Designing a minibinder against a Syntrophoarchaeum methyltransferase

An arginine stands on a helix of our target, a methyltransferase from Syntrophoarchaeum, near strands bearing largely hydrophobic side chains and loops of mixed charge. We approach this surface with a helical minibinder of 75 residues.

The target sequence, possibly a single domain of the enzyme: MFALDIGCGENPEPALRLAGQGYIVAAVENNPHVLREYRRRLLDGGGRDDASRITPIIADARFLPFKDSSFDLIISYYAFDWISILGDAEDLELASREITRSLKEGCTLIAHEYWDQGRVSREKLLRSAGLAVEVVEDDEIILIARKVGEVGDRMELSRGRKENELIHIYRR

The starting binder: DSKTLKEIKKGKISLEAFLENVFKILEKAGMDDLAELYEEVKDIKDYKEVQKVIKKNLGKVSEESREFLKFQFDL

Predicted structure:
Amino acid sequence: MFALDIGCGENPEPALRLAGQGYIVAAVENNPHVLREYRRRLLDGGGRDDASRITPIIADARFLPFKDSSFDLIISYYAFDWISILGDAEDLELASREITRSLKEGCTLIAHEYWDQGRVSREKLLRSAGLAVEVVEDDEIILIARKVGEVGDRMELSRGRKENELIHIYRR
Amino acid sequence: DSKTLKEIKKGKISLEAFLENVFKILEKAGMDDLAELYEEVKDIKDYKEVQKVIKKNLGKVSEESREFLKFQFDL
Repeated sequence: MFALDIGCGENPEPALRLAGQGYIVAAVENNPHVLREYRRRLLDGGGRDDASRITPIIADARFLPFKDSSFDLIISYYAFDWISILGDAEDLELASREITRSLKEGCTLIAHEYWDQGRVSREKLLRSAGLAVEVVEDDEIILIARKVGEVGDRMELSRGRKENELIHIYRR
Repeated sequence: DSKTLKEIKKGKISLEAFLENVFKILEKAGMDDLAELYEEVKDIKDYKEVQKVIKKNLGKVSEESREFLKFQFDL
């Protein structure tokens, strides 16, 4: 199973947890200096074979290099917040389309956001890109977005035990 | 010195697994021109020798593939 950690920054822990679950992980960051620090920290975990399942990739989330339907899971920790700070609504739309394109049908994006401060609704962006979205509020906003066929299926996402575990990967 | 090399020498990261997983991700990134290169390196047991073979073959792959390979293998 393949996963994408989009906008991974310097923190390899989310990807390491996915690798520990058997995912082969692409970790994407646009800033090469940030991603070199990511790789350094990844290898500082010292002898964890999980690190061999994680491939850091310098890439722009608006123009992902991956083929259509490449990933069984996409995780995002504040990537939309960073795009909103550094860019504009078009940049967010491009990233949302690239996430949806690279995600396999029936598979899930889990996005943690600080909150929507009235700029551009992430929920609306993801729905307009073709995802069925559930919003879970906790200490932060968590968007659970599933790629449901090309016909806009408006069924609510069913949350199973596996998905609940994925929602909480980062909080530990 | 490459930190990847140090971790492989310590036996903490399997070179075979590292190569397989890196090339699987690069294939998803549309680098279909890397299959022959993977076959050349997949059985090599020395990371520095892997680096040499990849460096020797950078001229035979696309510019996009070269940039990803340079980052992945510290070239």

Every structure here is computed, and every verdict on binding comes from assessing those models, with nothing measured.

At the start, the binder's second helix lays Asn21, Ile25 and Ala29 across the target's strands and adjoining residues. The binder's Phe71 and Asp74 meet that arginine, target Arg39, while its Lys3 pairs with target Asp44. Each design is compared with the parent sequence, meaning the best so far.

1. Problem: Pick the word for the predicted binding of I25V+E27F: stronger or weaker? Solution: Neither; about equal. In the second helix, the smaller Val25 keeps target Ala26, Thr55 and Ile57 but no longer reaches Phe2 and Ile24. Binder Phe27 only grazes target Lys67, to which the Glu27 backbone makes a hydrogen bond. Enough hydrophobic packing apparently survives, but neither change is kept.

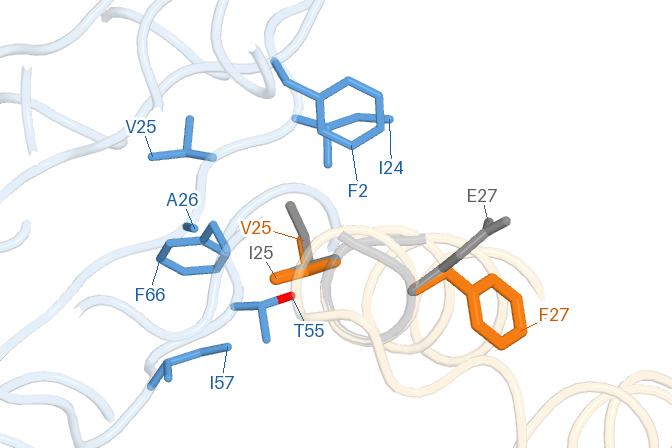
I25V+E27F, with old side chains in gray, new ones in orange, and target residues including Phe2, Ala26 and Ile57 in blue. Only one of the repeated predictions is pictured each time, with dashes for its possible hydrogen bonds; the text follows the consensus of the predictions, so the two can differ.

2. Problem: Determine whether predicted binding rises after F18N+I25K. Solution: No, it falls steeply, and the binder cannot be placed reliably. In the parent sequence, Phe18 only brushes target Ser52, whereas Ile25 nestles against the strands. Burying a lysine's charge there is the likelier cause, although the two changes are not separated.

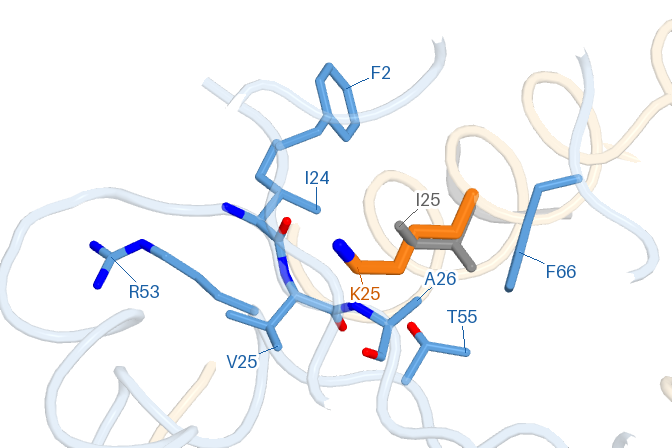
I25K laid onto the parent's pose, near target Phe2, Ile24, Ala26 and Thr55.

3. Problem: Would I13L be expected to make the binder better? Solution: Probably, yes. In a binder loop, Ile13 skims target Leu43, Arg48, Ala51 and Ser52, while Leu13 settles against the last two. Leucine is the same size but branches farther from the backbone, which may fit this spot better. I13L enters the parent sequence.

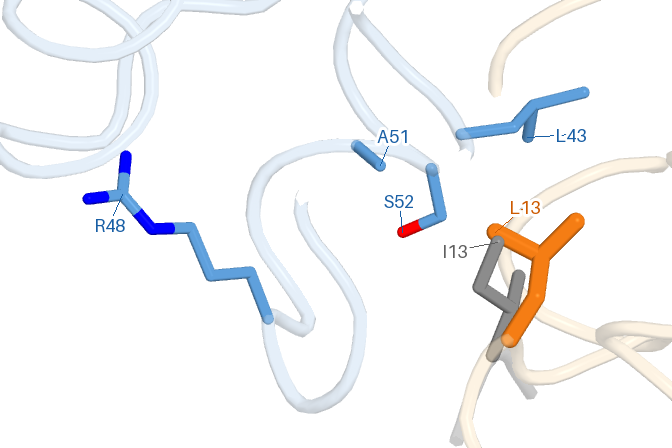
I13L beside target Leu43, Arg48, Ala51 and Ser52.

4. Problem: Is modelled binding stronger or weaker with A17N+L26Y? Solution: Stronger. In the second helix, Ala17 hardly meets target Ser52, but the Asn17 amide hydrogen-bonds to target Asp49. Tyr26 grazes target Thr55, where Leu26 has no lasting contact. Elsewhere, binder Ser14 gains a backbone hydrogen bond to Asp49, and binder Val22 and Ile25 gain packing against target Thr55 and Val25, respectively, while binder Gln72 loses its bond to the target's Pro56 backbone. Securing Asp49 plausibly helps, but neither change can be credited alone. Both carry forward.

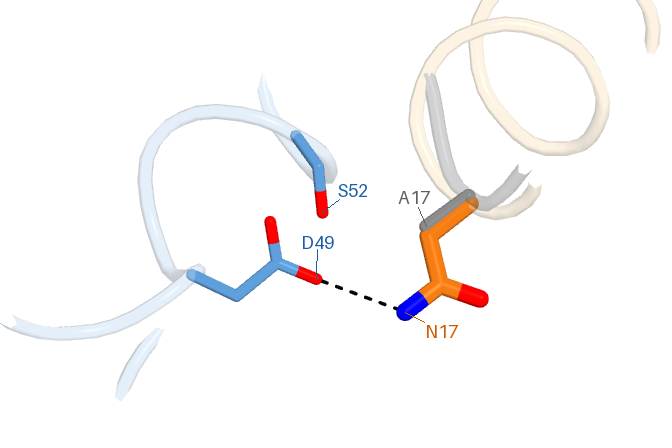
A17N beside target Asp49 and Ser52.

5. Problem: Determine whether computed binding rises after E7Q. Solution: No, it stays flat. In the first helix, Glu7 scarcely reaches target Leu43; Gln7 rests against it and hydrogen-bonds to its backbone. Binder Lys3, however, loses packing against target Asp44, perhaps cancelling the gain. The parent sequence stands.

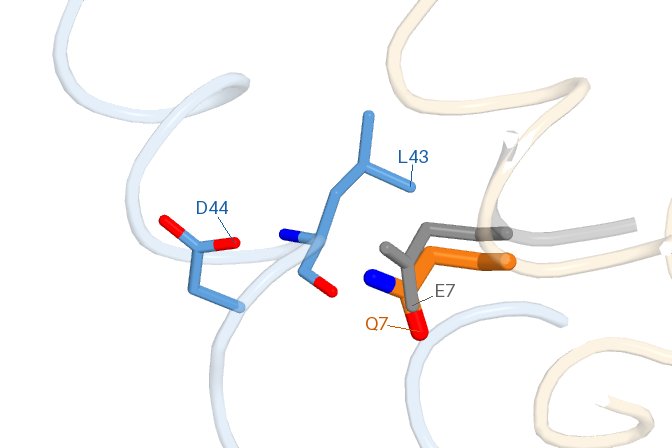
E7Q beside target Leu43 and Asp44.

6. Problem: Would K28I improve predicted binding? Solution: Probably not; it looks unchanged. This second-helix position keeps target Phe2 and Ser70 and its backbone bond to target Lys67. Isoleucine adds the target's Phe66 and Phe71 and removes a positive charge near its Lys104. Binder Ile25 and Tyr26 gain target Ile57, while binder Phe68 loses target Pro65. Extra contacts evidently need not bring improvement, and Lys28 stays.

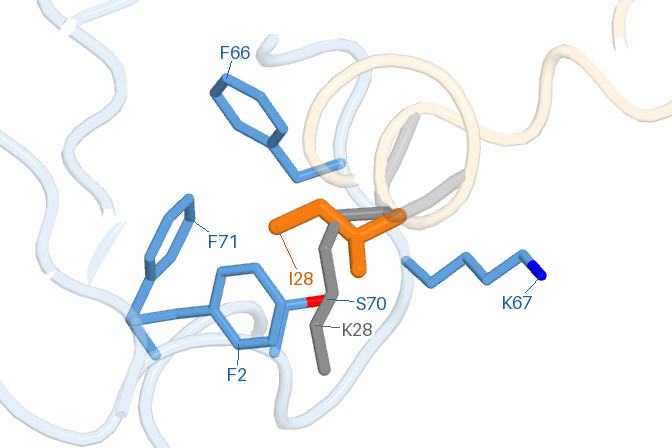
K28I among target Phe2, Phe66, Lys67, Ser70 and Phe71.

7. Problem: Pick the word for the predicted binding of F71D: stronger or weaker? Solution: Weaker. From the fifth helix, binder Phe71 lies against target Leu35, Arg36, Arg39, Pro56 and Ile58. Aspartate trades all that for a salt bridge to Arg39, and binder Asp74 loses its own. Binder Gln72 now bonds to Arg39 through its side chain instead of its backbone. The salt bridge seems merely to move, leaving the lost aromatic packing uncompensated.

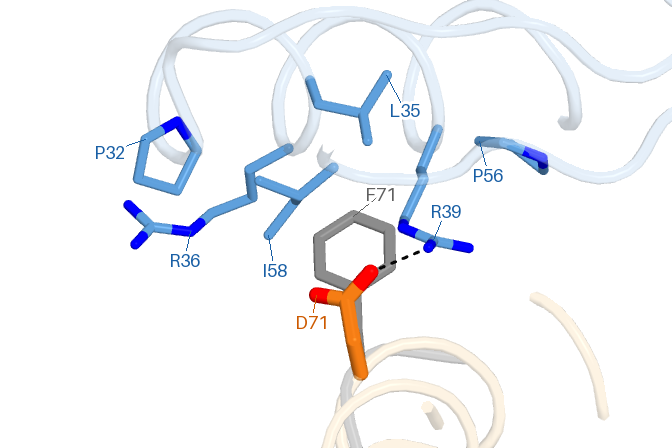
F71D facing target Leu35, Arg36, Arg39, Pro56 and Ile58.

8. Problem: Determine whether modelled binding rises after S14G+K28H. Solution: No, it drops sharply. Gly14 loses the backbone hydrogen bond that Ser14 makes to target Asp49, and binder Lys3 lets go of target Leu43 and Asp44. His28 retains the lysine's contacts with target Phe2, Ser70 and Lys67. Glycine may loosen the binder's loop, though histidine could share the blame.

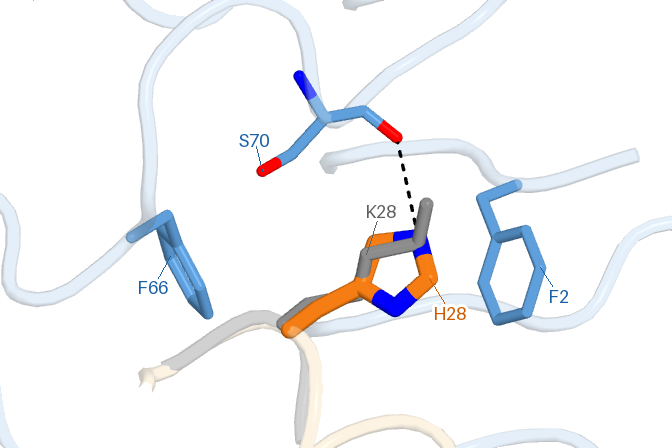
K28H beside target Phe2, Phe66 and Ser70.

9. Problem: Would D74N be expected to make the binder better? Solution: Probably not; it looks worse. In the binder's tail, the salt bridge to target Arg39 becomes a hydrogen bond, and binder Gln72 loses its backbone bond to that arginine. Asparagine has nearly the shape of aspartate, which suggests that the charge matters.

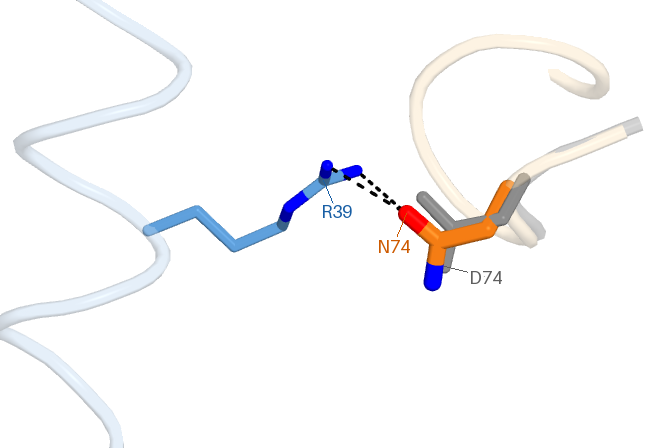
D74N beside target Arg39.

10. Problem: Is computed binding stronger or weaker with K3Y+E64W? Solution: Weaker. In the first helix, Tyr3 keeps target Arg40 and Leu43 but forfeits lysine's packing and salt bridge with Asp44. In the fifth, Trp64 leans on target Pro65, which Glu64 only brushes, while binder Phe68 loses that proline. Binder Ile25 and Tyr26 gain target Ile57. The missing charge pair may explain the decline, but so may tryptophan crowding Phe68.

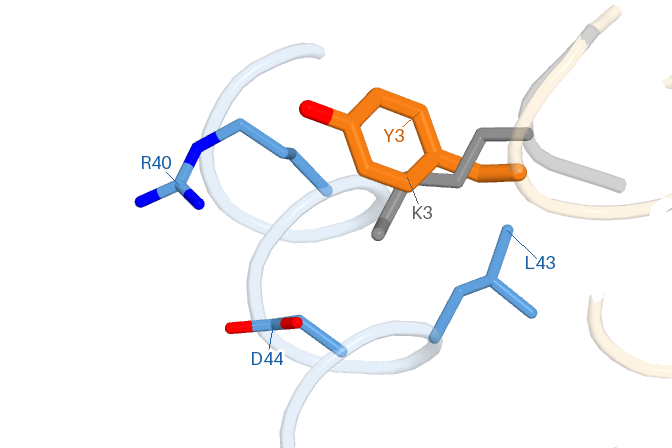
K3Y beside target Arg40, Leu43 and Asp44.

11. Problem: Determine whether predicted binding rises after Q72L. Solution: No, it falls. The fifth helix loses the Gln72 backbone bond to target Arg39, and leucine only skims target Arg39, Thr55 and Pro56. Farther off, binder Lys3 loses packing against target Leu43 and Asp44, and binder Ser14 its bond to target Asp49. Such scattered losses suggest a shift in how the binder sits.

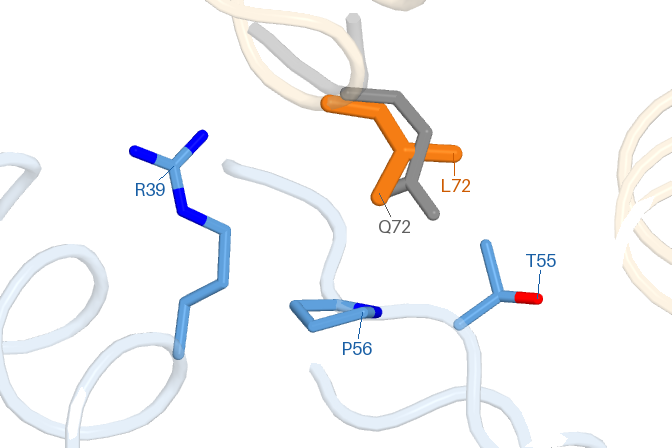
Q72L near target Arg39, Thr55 and Pro56.

12. Problem: Would A29K+E64Y improve modelled binding? Solution: Probably not; it looks much worse. The second helix's small Ala29 fits against target Pro65 and Phe66, whereas Lys29 meets Ile57 and Phe66. Binder position 64 still only grazes Pro65. Binder Lys3, Val22 and Ile25 lose packing against target Asp44, Thr55 and Val25, respectively. A long, charged side chain in a snug hydrophobic spot is the likelier culprit, though it is not tested alone.

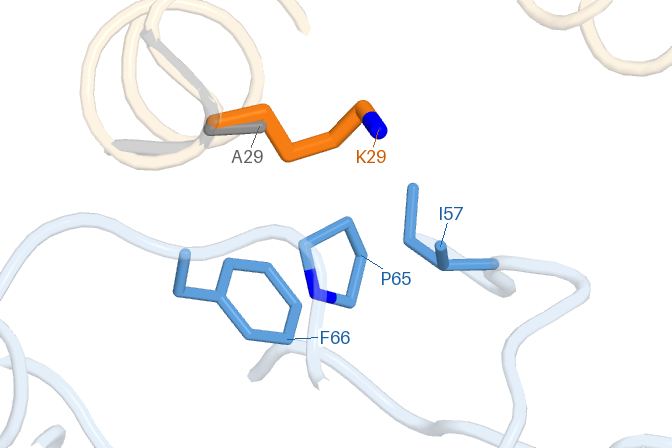
A29K beside target Ile57, Pro65 and Phe66.

13. Problem: Pick the word for the predicted binding of D74S: stronger or weaker? Solution: Weaker. Short, neutral serine scarcely reaches target Arg39, and the salt bridge is gone. Together with D74N, this points to a preference for negative charge here, and the parent sequence keeps Asp74.

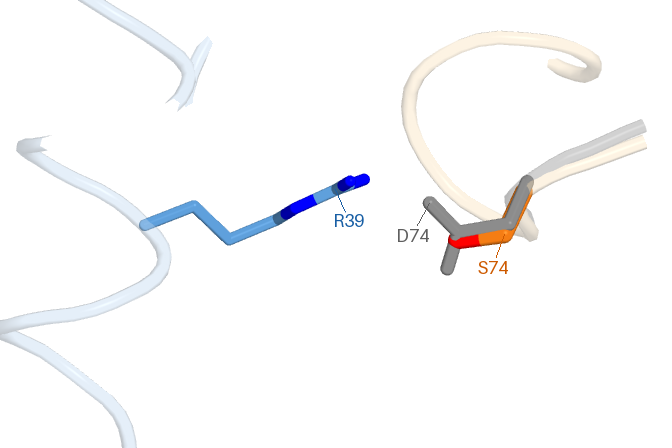
D74S beside target Arg39.

14. Problem: Determine whether computed binding rises after I25P. Solution: No, it falls a long way, leaving no trustworthy model of the complex. Binder Ile25 covers target Phe2, Ile24, Val25, Ala26 and Thr55. Proline has less reach and lacks the backbone hydrogen that a helix uses, so it probably disturbs both the packing and the second helix itself.

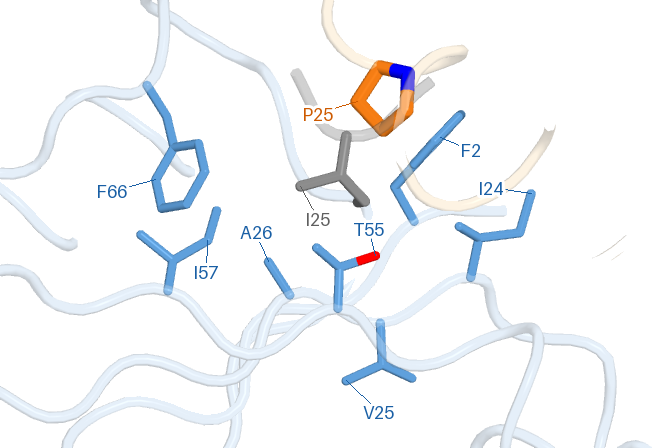
I25P laid onto the parent's pose, near target Phe2, Ile24, Val25, Ala26 and Thr55.

15. Problem: Would S14T+F18Y be expected to make the binder better? Solution: Probably not; it looks unchanged. Thr14 keeps serine's backbone bond to target Asp49 and adds one from its hydroxyl. Tyr18 rests on target Ser52, which Phe18 only brushes. Binder Lys12 gains bonds to the backbone of target Asp44 and Gly45, but binder Glu7 brings a like charge near Asp44, and Lys3 loses packing there. These effects may cancel, and neither change is kept.

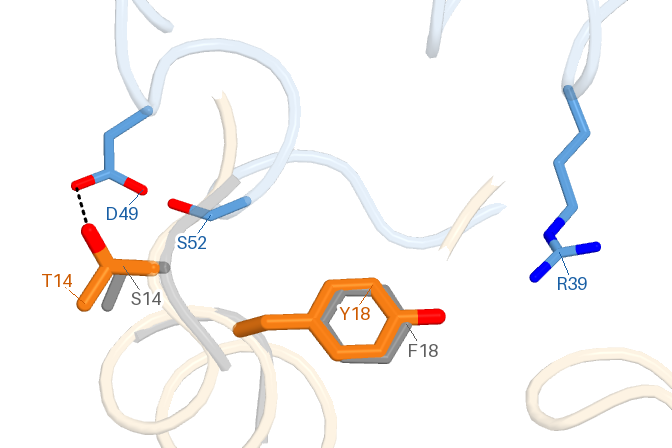
S14T+F18Y with target Arg39, Asp49 and Ser52.

16. Problem: Is modelled binding stronger or weaker with V22A? Solution: Neither; about equal. Trimming this second-helix valine nearly removes its contact with target Thr55, but binder Tyr26 now packs there, possibly compensating. Binder Lys3 also loses packing against target Asp44. The parent sequence stands.

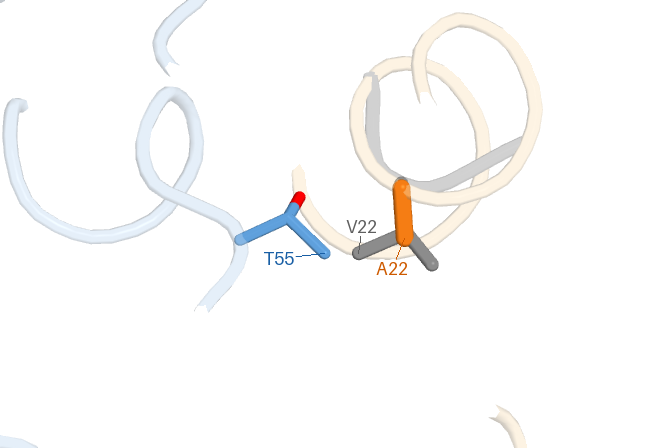
V22A beside target Thr55, with the parent binder laid onto the new pose.

17. Problem: Determine whether predicted binding rises after I25H+Q72V. Solution: No, it falls heavily, and the binder's placement becomes uncertain. Polar histidine probably suits the hydrophobic strands poorly compared with Ile25. Valine replaces Gln72, whose backbone bonds to target Arg39 and where leucine is already unfavorable, so both changes may contribute.

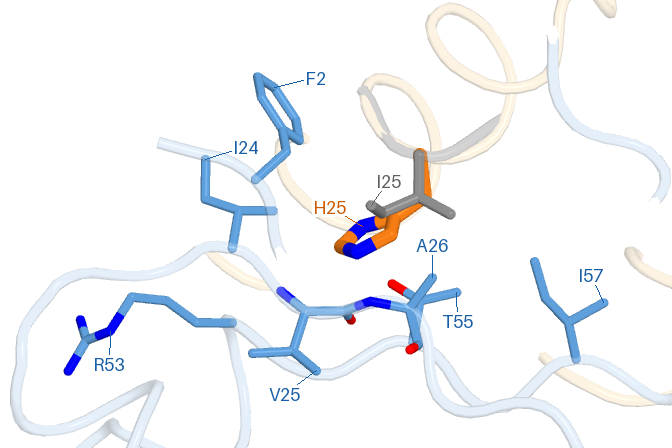
I25H laid onto the parent's pose, near target Phe2, Ile24, Ala26 and Ile57.

18. Problem: Would E27Y+E64M improve computed binding? Solution: Probably not; it looks unchanged. Before and after, binder position 27 in the second helix only grazes target Lys67, and position 64 in the fifth only grazes target Pro65. These side chains seem too peripheral to add much, and neither change is kept.

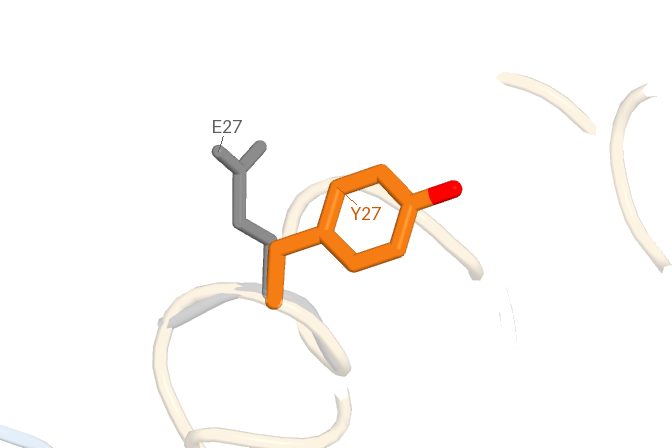
E27Y on the binder, with no target residue close enough to be drawn.

The best overall is design 4, which carries I13L+A17N+L26Y and is predicted to bind far better than the start, with a confidently modelled interface.

Its sequence: DSKTLKEIKKGKLSLENFLENVFKIYEKAGMDDLAELYEEVKDIKDYKEVQKVIKKNLGKVSEESREFLKFQFDL

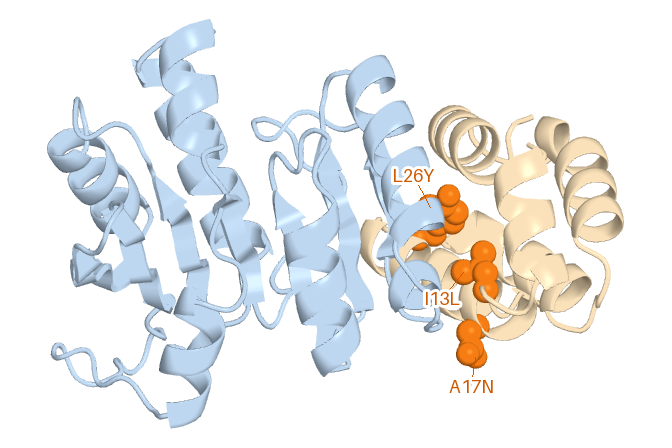
The whole final complex, with the target in pale blue, the binder in pale orange and the side chains of I13L+A17N+L26Y as orange spheres.

What, then, does this target want? Over its strands, the predictions favor a branched hydrophobic residue at binder position 25: isoleucine serves, valine appears tolerated, and designs carrying lysine, histidine or proline fare far worse. Nearby, they seem to prefer a small residue at position 29, against target Pro65 and Phe66. Around target Arg39, they favor a binder with an aromatic ring at 71 over an acid, glutamine at 72 over leucine, and a negative charge at 74.

Along target Asp49 to Ser52, the predictions favor leucine at binder position 13, serine or threonine at 14, and a hydrogen-bonding asparagine at 17, introduced together with Tyr26. Paired changes suggest, more tentatively, avoiding glycine at 14 and keeping binder Lys3 opposite target Asp44. Binder positions 7, 22, 27, 28 and 64 each accept some substitution without predicted gain, so the models favor preserving the central packing and charge pairs over adding contacts around them.